Engineer: The target's only tryptophan sits in a loop, just ahead of a leucine-rich stretch. What does a helical minibinder need there?
The target is an Apple domain-containing protein from Euteleosteomorpha: MDLYKTTFLLGTLLSAVSAVVLDEYAKTEGAWILSLVKREYSVGTVLECAIKCNIEPAFTCRSFMYVEKDQECLTIPANGKIESVLRRTSTSLYEKKGKS
The starting binder is: DEEIKEDFKEIVRIIRKNAEEMPEYKPYAKELIRLAKRFLKKIAEERPKLPREEFIQDILDKTLAEFQRRLAQ

Predicted complex (target, then binder):
């Protein structure tokens, strides 16, 4: 396997893993949920933030917010069914599907 | 003053909603509200420069941090 084919296959596998994990979430661009309870993490990618929400030990994570320019991940126990979704242009909101 | 009252009403609503959804906080909603009121009064005197949503989130963050600190004592 030459370097070109190996790099292409790894990139395809990473994209597939990312798509599988993120398929659990419904994305809303430019959105934020005010929350009393949340955890903050510095992560470089949305995938890493989704993993933080999936494994959150402090509470049942229903959503996360990601601020790409700051590489800031915020996990929260609320979603748009529980709280109002507000506009915030620098932030993407991801809500777990099937959570109430 | 009117602005602060509206901010407080929103903070109270969020605290009550979160406490209802999280049984570990449900018995403490009134204490959380009292703490939030103190932070709101203190920070409003310092004239916050944040958009309303960021200001409200800052109050919520400080309130929970103080509540958790008191529980750890």
């Amino acid at each position: 396997m030459d370097l070109y084919k190996t790099t292409f296959l790894l990139g395809t596998l990473l994209s597939a893993v990312s798509a599988v994990v993120l398929d659990e979430y419904a994305k809303t661009e430019g959105a934020w949920i005010l929350s009393l309870v949340k955890r903050e993490y510095s992560v470089g990618t949305v995938l890493e933030c989704a993993i933080k929400c999936n494994i959150e030990p402090a509470f049942t994570c229903r959503s996360f917010m990601y601020v790409e320019k700051d590489q800031e991940c915020l996990t929260i126990p609320a979603n748009g069914k529980i709280e109002s979704v507000l506009r915030r242009t620098s932030t993407s909101l991801y809500e777990k599907k099937g959570k109430s | 003053d009117e602005e602060i009252k509206e901010d407080f009403k929103e903070i109270v609503r969020i605290i009550r909603k979160n406490a209802e959804e999280m049984p570990e906080y449900k018995p403490y909603a009134k204490e959380l509200i009292r703490l939030a009121k103190r932070f709101l009064k203190k920070i409003a005197e310092e004239r916050p420069k944040l958009p309303r949503e960021e200001f409200i989130q800052d109050i919520l963050d400080k309130t929970l941090a103080e509540f958790q600190r008191r529980l750890a004592q």

Analyst: We can compare each mutant with the template, the best binder so far. None of these binders has been made or assayed, so structures and binding effects are all predictions.

Engineer: What about isoleucine in place of Glu10 and phenylalanine in place of Glu53? Both glutamates graze target Leu34, and Glu53 also brushes Leu86.

Analyst: Predicted affinity falls sharply, and no reliable pose emerges. Such faint contacts don't explain the loss.

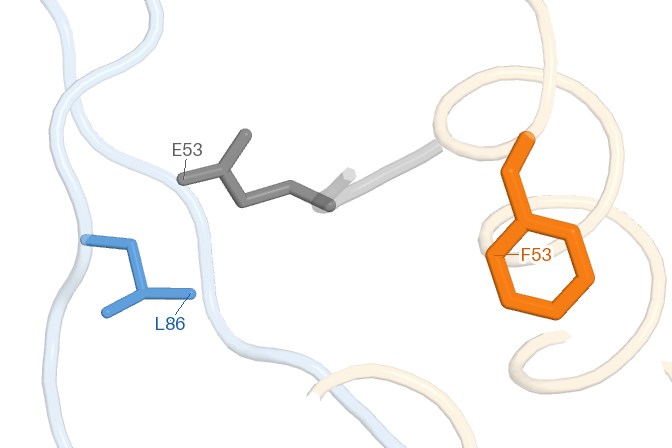
Phenylalanine in place of Glu53, overlaid on the template's pose near Leu86, with old side chain gray, new orange and target blue. Each close-up shows one of several predicted models, with close polar atoms joined by dashes; some don't hold up in repeat predictions, and the text doesn't count them.

Engineer: And phenylalanine in place of both Met22 and Leu60, which rest on target Val37 and Leu36 respectively?

Analyst: Predicted affinity falls far, again without a trustworthy pose. Rigid rings may not fit where these aliphatic chains do.

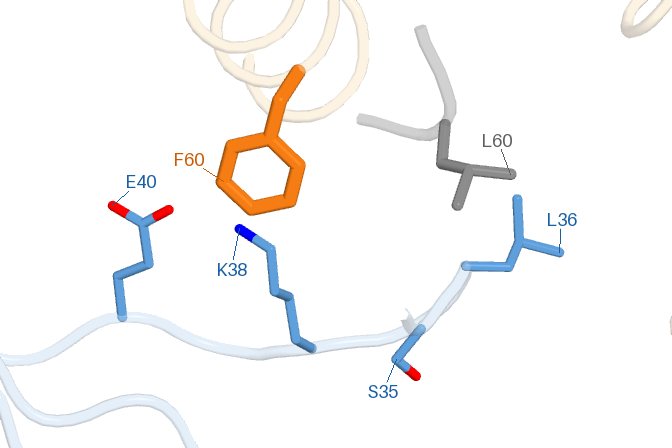
Phenylalanine in place of Leu60, overlaid near Ser35, Leu36 and Lys38.

Engineer: Valine in place of Glu53, with glutamate in place of Gln57? In helix 3, Gln57 contacts target Trp32, Leu34 and Lys38 and hydrogen-bonds to Ser35's backbone.

Analyst: There is a large fall in predicted affinity, and placement is uncertain. Either edit could be responsible.

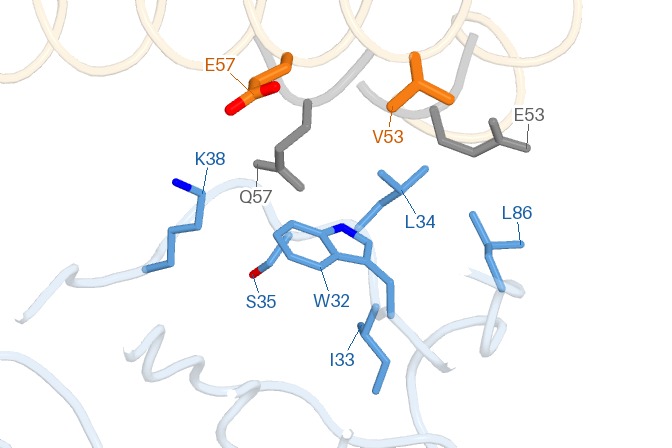
Valine at 53 and glutamate at 57, overlaid near Trp32, Leu34 and Leu86.

Engineer: Leucine in place of Glu21, which skims target Arg62, and glutamine in place of Glu24, which has no steady partner?

Analyst: Predicted affinity rises sharply, and both edits enter the template. Leu21, in helix 1, nestles against target Pro77, Ala78 and Ile82, while Gln24 grazes Ala58. Covering that nonpolar patch probably helps, though the edits aren't separated.

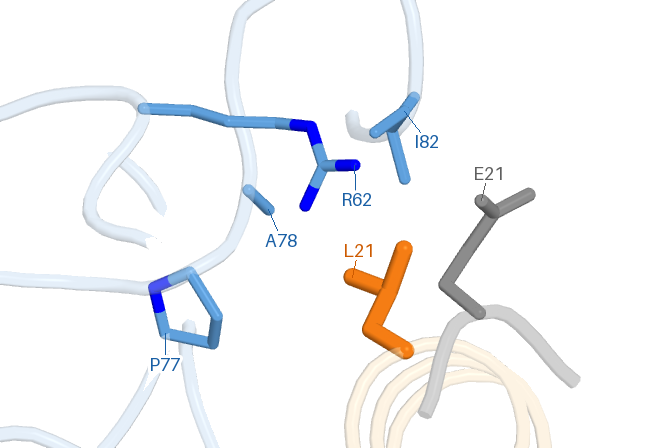
Leucine in place of Glu21, with Arg62, Pro77, Ala78 and Ile82.

Engineer: Serine in place of Arg52, which has no lasting target contact, and glutamate in place of Gln57, still against target Trp32, Leu34 and Ser35?

Analyst: Predicted affinity falls steeply, with no dependable pose to show why.

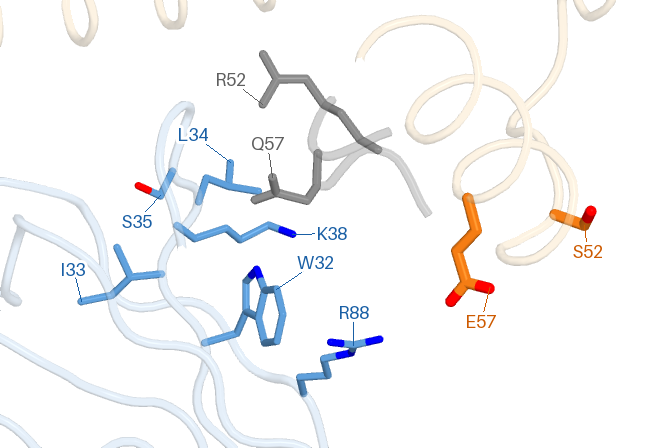
Serine at 52 and glutamate at 57, overlaid near Trp32, Lys38 and Arg88.

Engineer: Valine in place of Ile15 and histidine in place of Ile56? They touch target Leu36 and Leu34 respectively.

Analyst: The fall in predicted affinity is large. Both keep their partners, but binder Ile14 loses target Ser35 and other packing rearranges. Smaller or more polar side chains may cover these leucines less well.

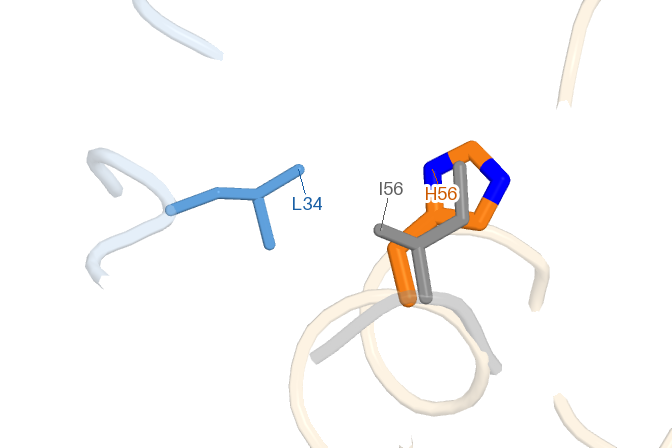
Histidine in place of Ile56, beside Leu34.

Engineer: Alanine in place of Leu21, on the target's Pro77 patch, and aspartate in place of Glu54, which brushes target Arg88?

Analyst: Predicted affinity falls heavily, although Asp54 forms a salt bridge with Arg88. Ala21 only grazes target Arg62, so uncovering the patch is the likely cost.

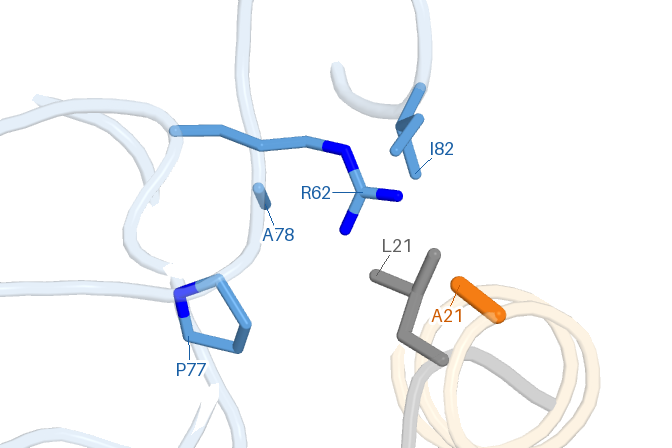
Alanine in place of Leu21, with Arg62, Pro77, Ala78 and Ile82.

Engineer: Glutamine in place of Lys17 and lysine in place of Leu21? Both originals touch target Ile82.

Analyst: Here predicted affinity falls. Gln17 keeps Ile82 and adds target Glu83, but Lys21 leaves the patch for target Arg62, where the like charges probably repel.

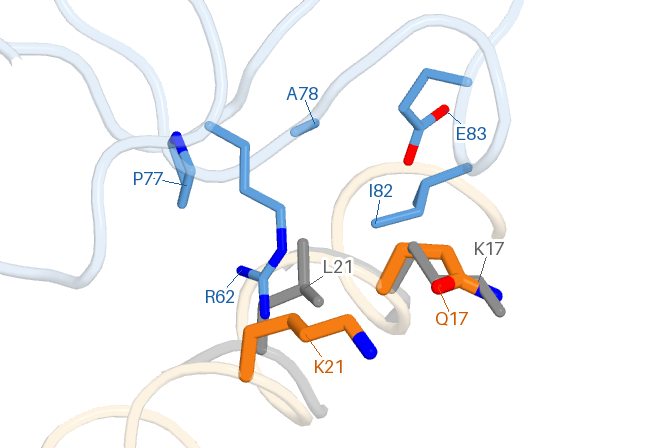
Glutamine at 17 and lysine at 21, with Arg62, Ile82 and Glu83.

Engineer: Glutamate in place of Gln57, on the target's Trp32 loop, now with histidine in place of Leu64, which covers target Leu36 and Val37?

Analyst: Predicted affinity rises, and the template takes both. His64 keeps those contacts. Glu57 gives up the Ser35 backbone bond but hydrogen-bonds to Trp32 and forms salt bridges with target Lys38 and Arg88. That looks favorable, yet both earlier mutants with Glu57 fare badly, so the accompanying edit seems to matter.

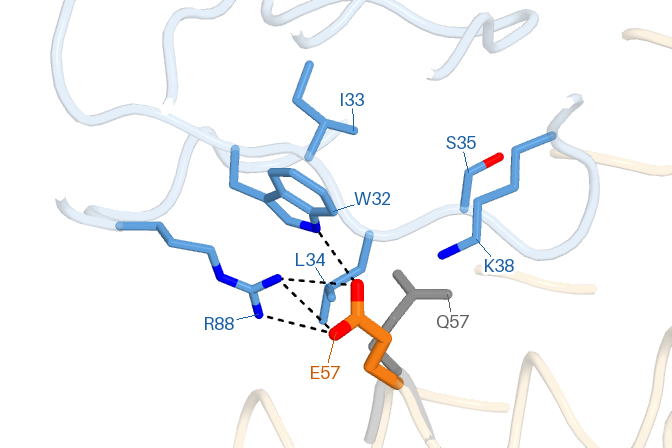
Glutamate in place of Gln57, with Trp32, Lys38 and Arg88.

Engineer: Glutamine in place of Glu57, and lysine in place of Asp61? Both acids pair with target Lys38.

Analyst: Predicted affinity holds about level, and the template stays. Gln57 regains the Ser35 backbone bond, and Lys61 pairs with target Glu40. One polar network apparently substitutes for another.

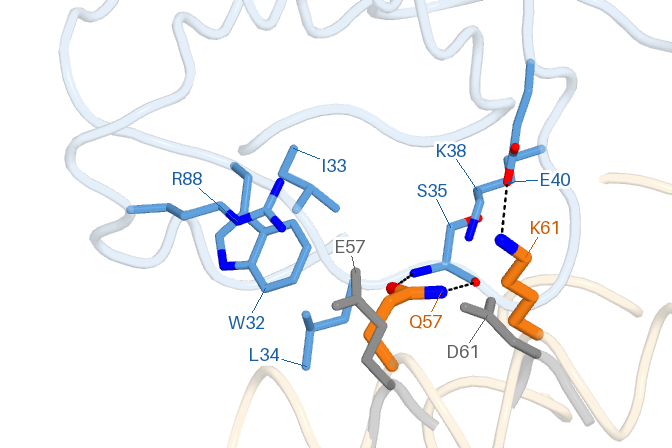
Glutamine at 57 and lysine at 61, with Ser35, Lys38 and Glu40.

Engineer: Alanine in place of Lys41 and valine in place of Ile59? Neither steadily touches the target.

Analyst: Predicted affinity scarcely moves, probably because the replacements also stay clear of it. Neither is kept.

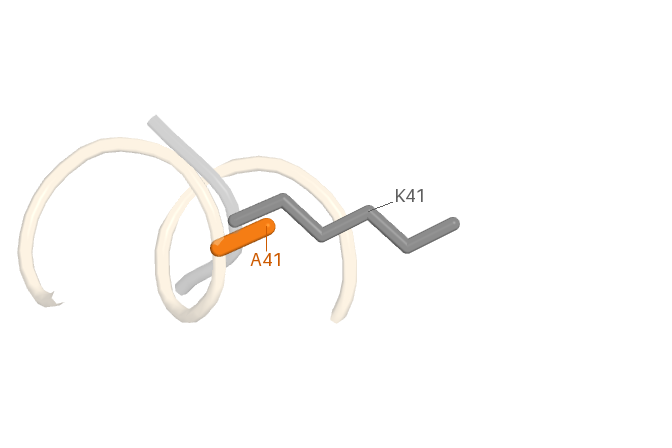
Alanine in place of Lys41, with no target residue close enough to draw.

Engineer: Arginine in place of Glu53, now against target Leu86, and alanine in place of Glu57, the partner of target Trp32, Lys38 and Arg88?

Analyst: This time predicted affinity falls. Arg53 keeps Leu86 and binder Glu54 picks up Arg88, but Ala57 merely touches Trp32. Position 57 may need a longer, polar side chain.

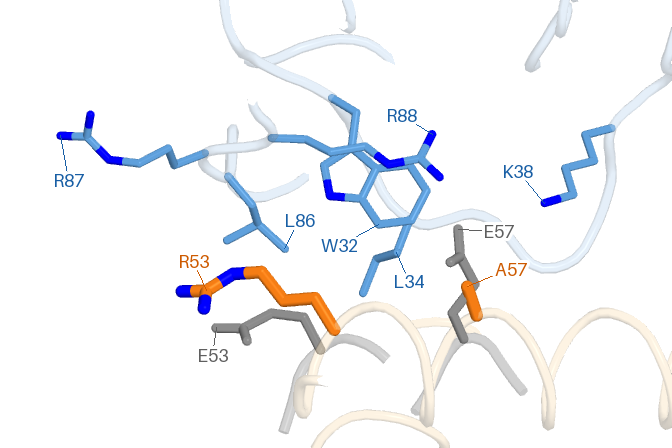
Arginine at 53 and alanine at 57, with Trp32, Leu86 and Arg88.

Engineer: Tyrosine in place of Asn18, and aspartate in place of Glu53, beside target Leu86? Asn18 hydrogen-bonds to target Ser35 and the backbone of Leu36 and Val37.

Analyst: Predicted affinity falls a long way. Tyr18 keeps the Ser35 bond and packs widely, but the backbone bonds vanish and Asp53 only grazes the target. The binder shifts, pulling Ile14, Ile15 and Leu21 off some partners, perhaps because the ring is too bulky.

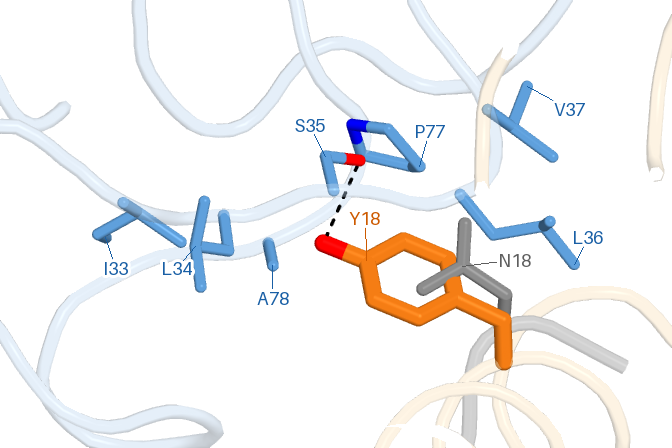
Tyrosine in place of Asn18, with Ser35, Leu36, Val37 and Pro77.

Engineer: Alanine in place of Arg13, which pairs with target Glu83, and arginine in place of Asn18, on that same backbone?

Analyst: Predicted affinity falls sharply, leaving no credible pose. Losing the salt bridge, the compact amide or both could account for it.

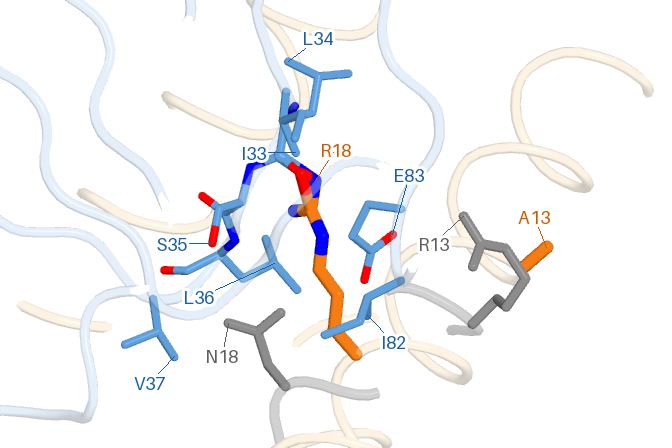
Alanine at 13 and arginine at 18, overlaid near Ser35, Leu36 and Glu83.

Engineer: Threonine in place of Leu21, on the target's Pro77 patch, and methionine in place of Leu60, on target Leu36?

Analyst: Predicted affinity falls. Met60 spreads across target Leu34, Ser35 and Leu36, but Thr21 just brushes Arg62, probably too short to cover the patch.

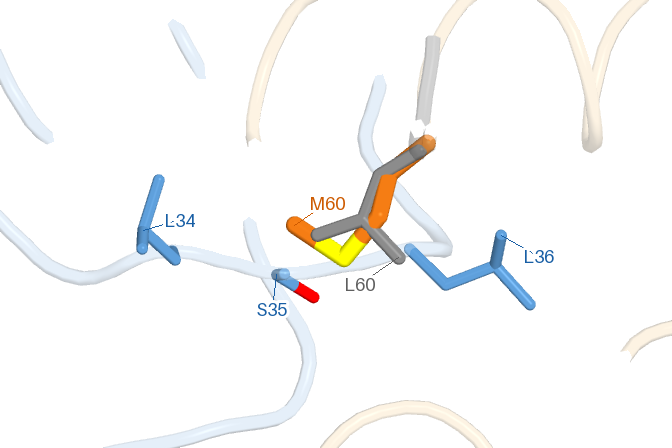
Methionine in place of Leu60, with Leu34, Ser35 and Leu36.

Engineer: Lysine in place of Ile14, against target Leu34 and Ser35, and arginine in place of Met22, against target Val37, Phe59 and Pro77?

Analyst: A steep fall in predicted affinity follows, with no convincing pose. Burying charges against these largely nonpolar surfaces is probably costly.

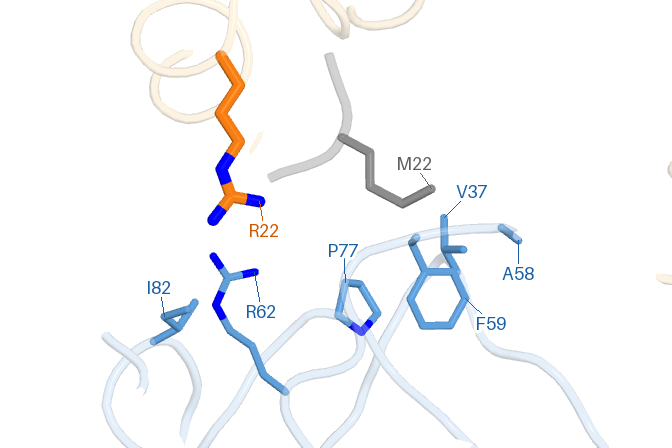
Arginine in place of Met22, overlaid near Val37, Phe59, Arg62 and Pro77.

Engineer: Which binder comes out best?

Analyst: The template carrying Leu21, Gln24, Glu57 and His64, with a confidently modelled interface and predicted affinity far above the start: DEEIKEDFKEIVRIIRKNAELMPQYKPYAKELIRLAKRFLKKIAEERPKLPREEFIEDILDKTHAEFQRRLAQ

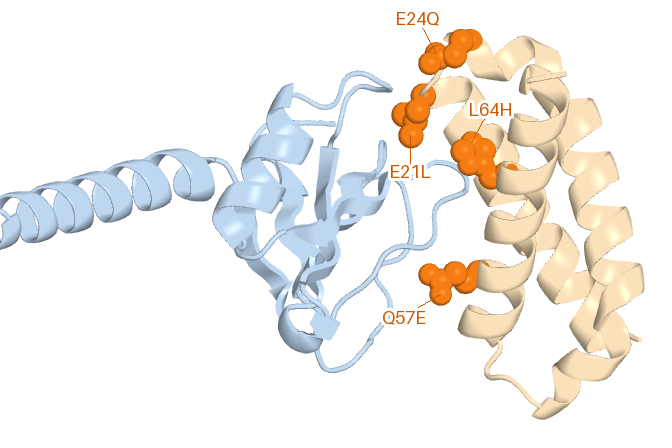
The final complex, target pale blue and binder pale orange, with changed side chains as orange spheres.

Engineer: So what does this target want?

Analyst: The predictions favor aliphatic cover for its loops: binder Ile14 and Ile56 on Leu34, Ile15 and Leu60 on Leu36, Met22 on Val37 and Phe59, and Leu21 on Pro77, Ala78 and Ile82. They also favor a compact amide at binder position 18 for the target's backbone, Arg13 opposite target Glu83, and glutamate or glutamine at 57 beside target Trp32, depending on the other edits. Since every mutant carries paired edits, single-position preferences remain inferences. The things to avoid appear to be charges at 14 or 22, short or charged side chains at 21, and bulky rings at 18, 22 or 60.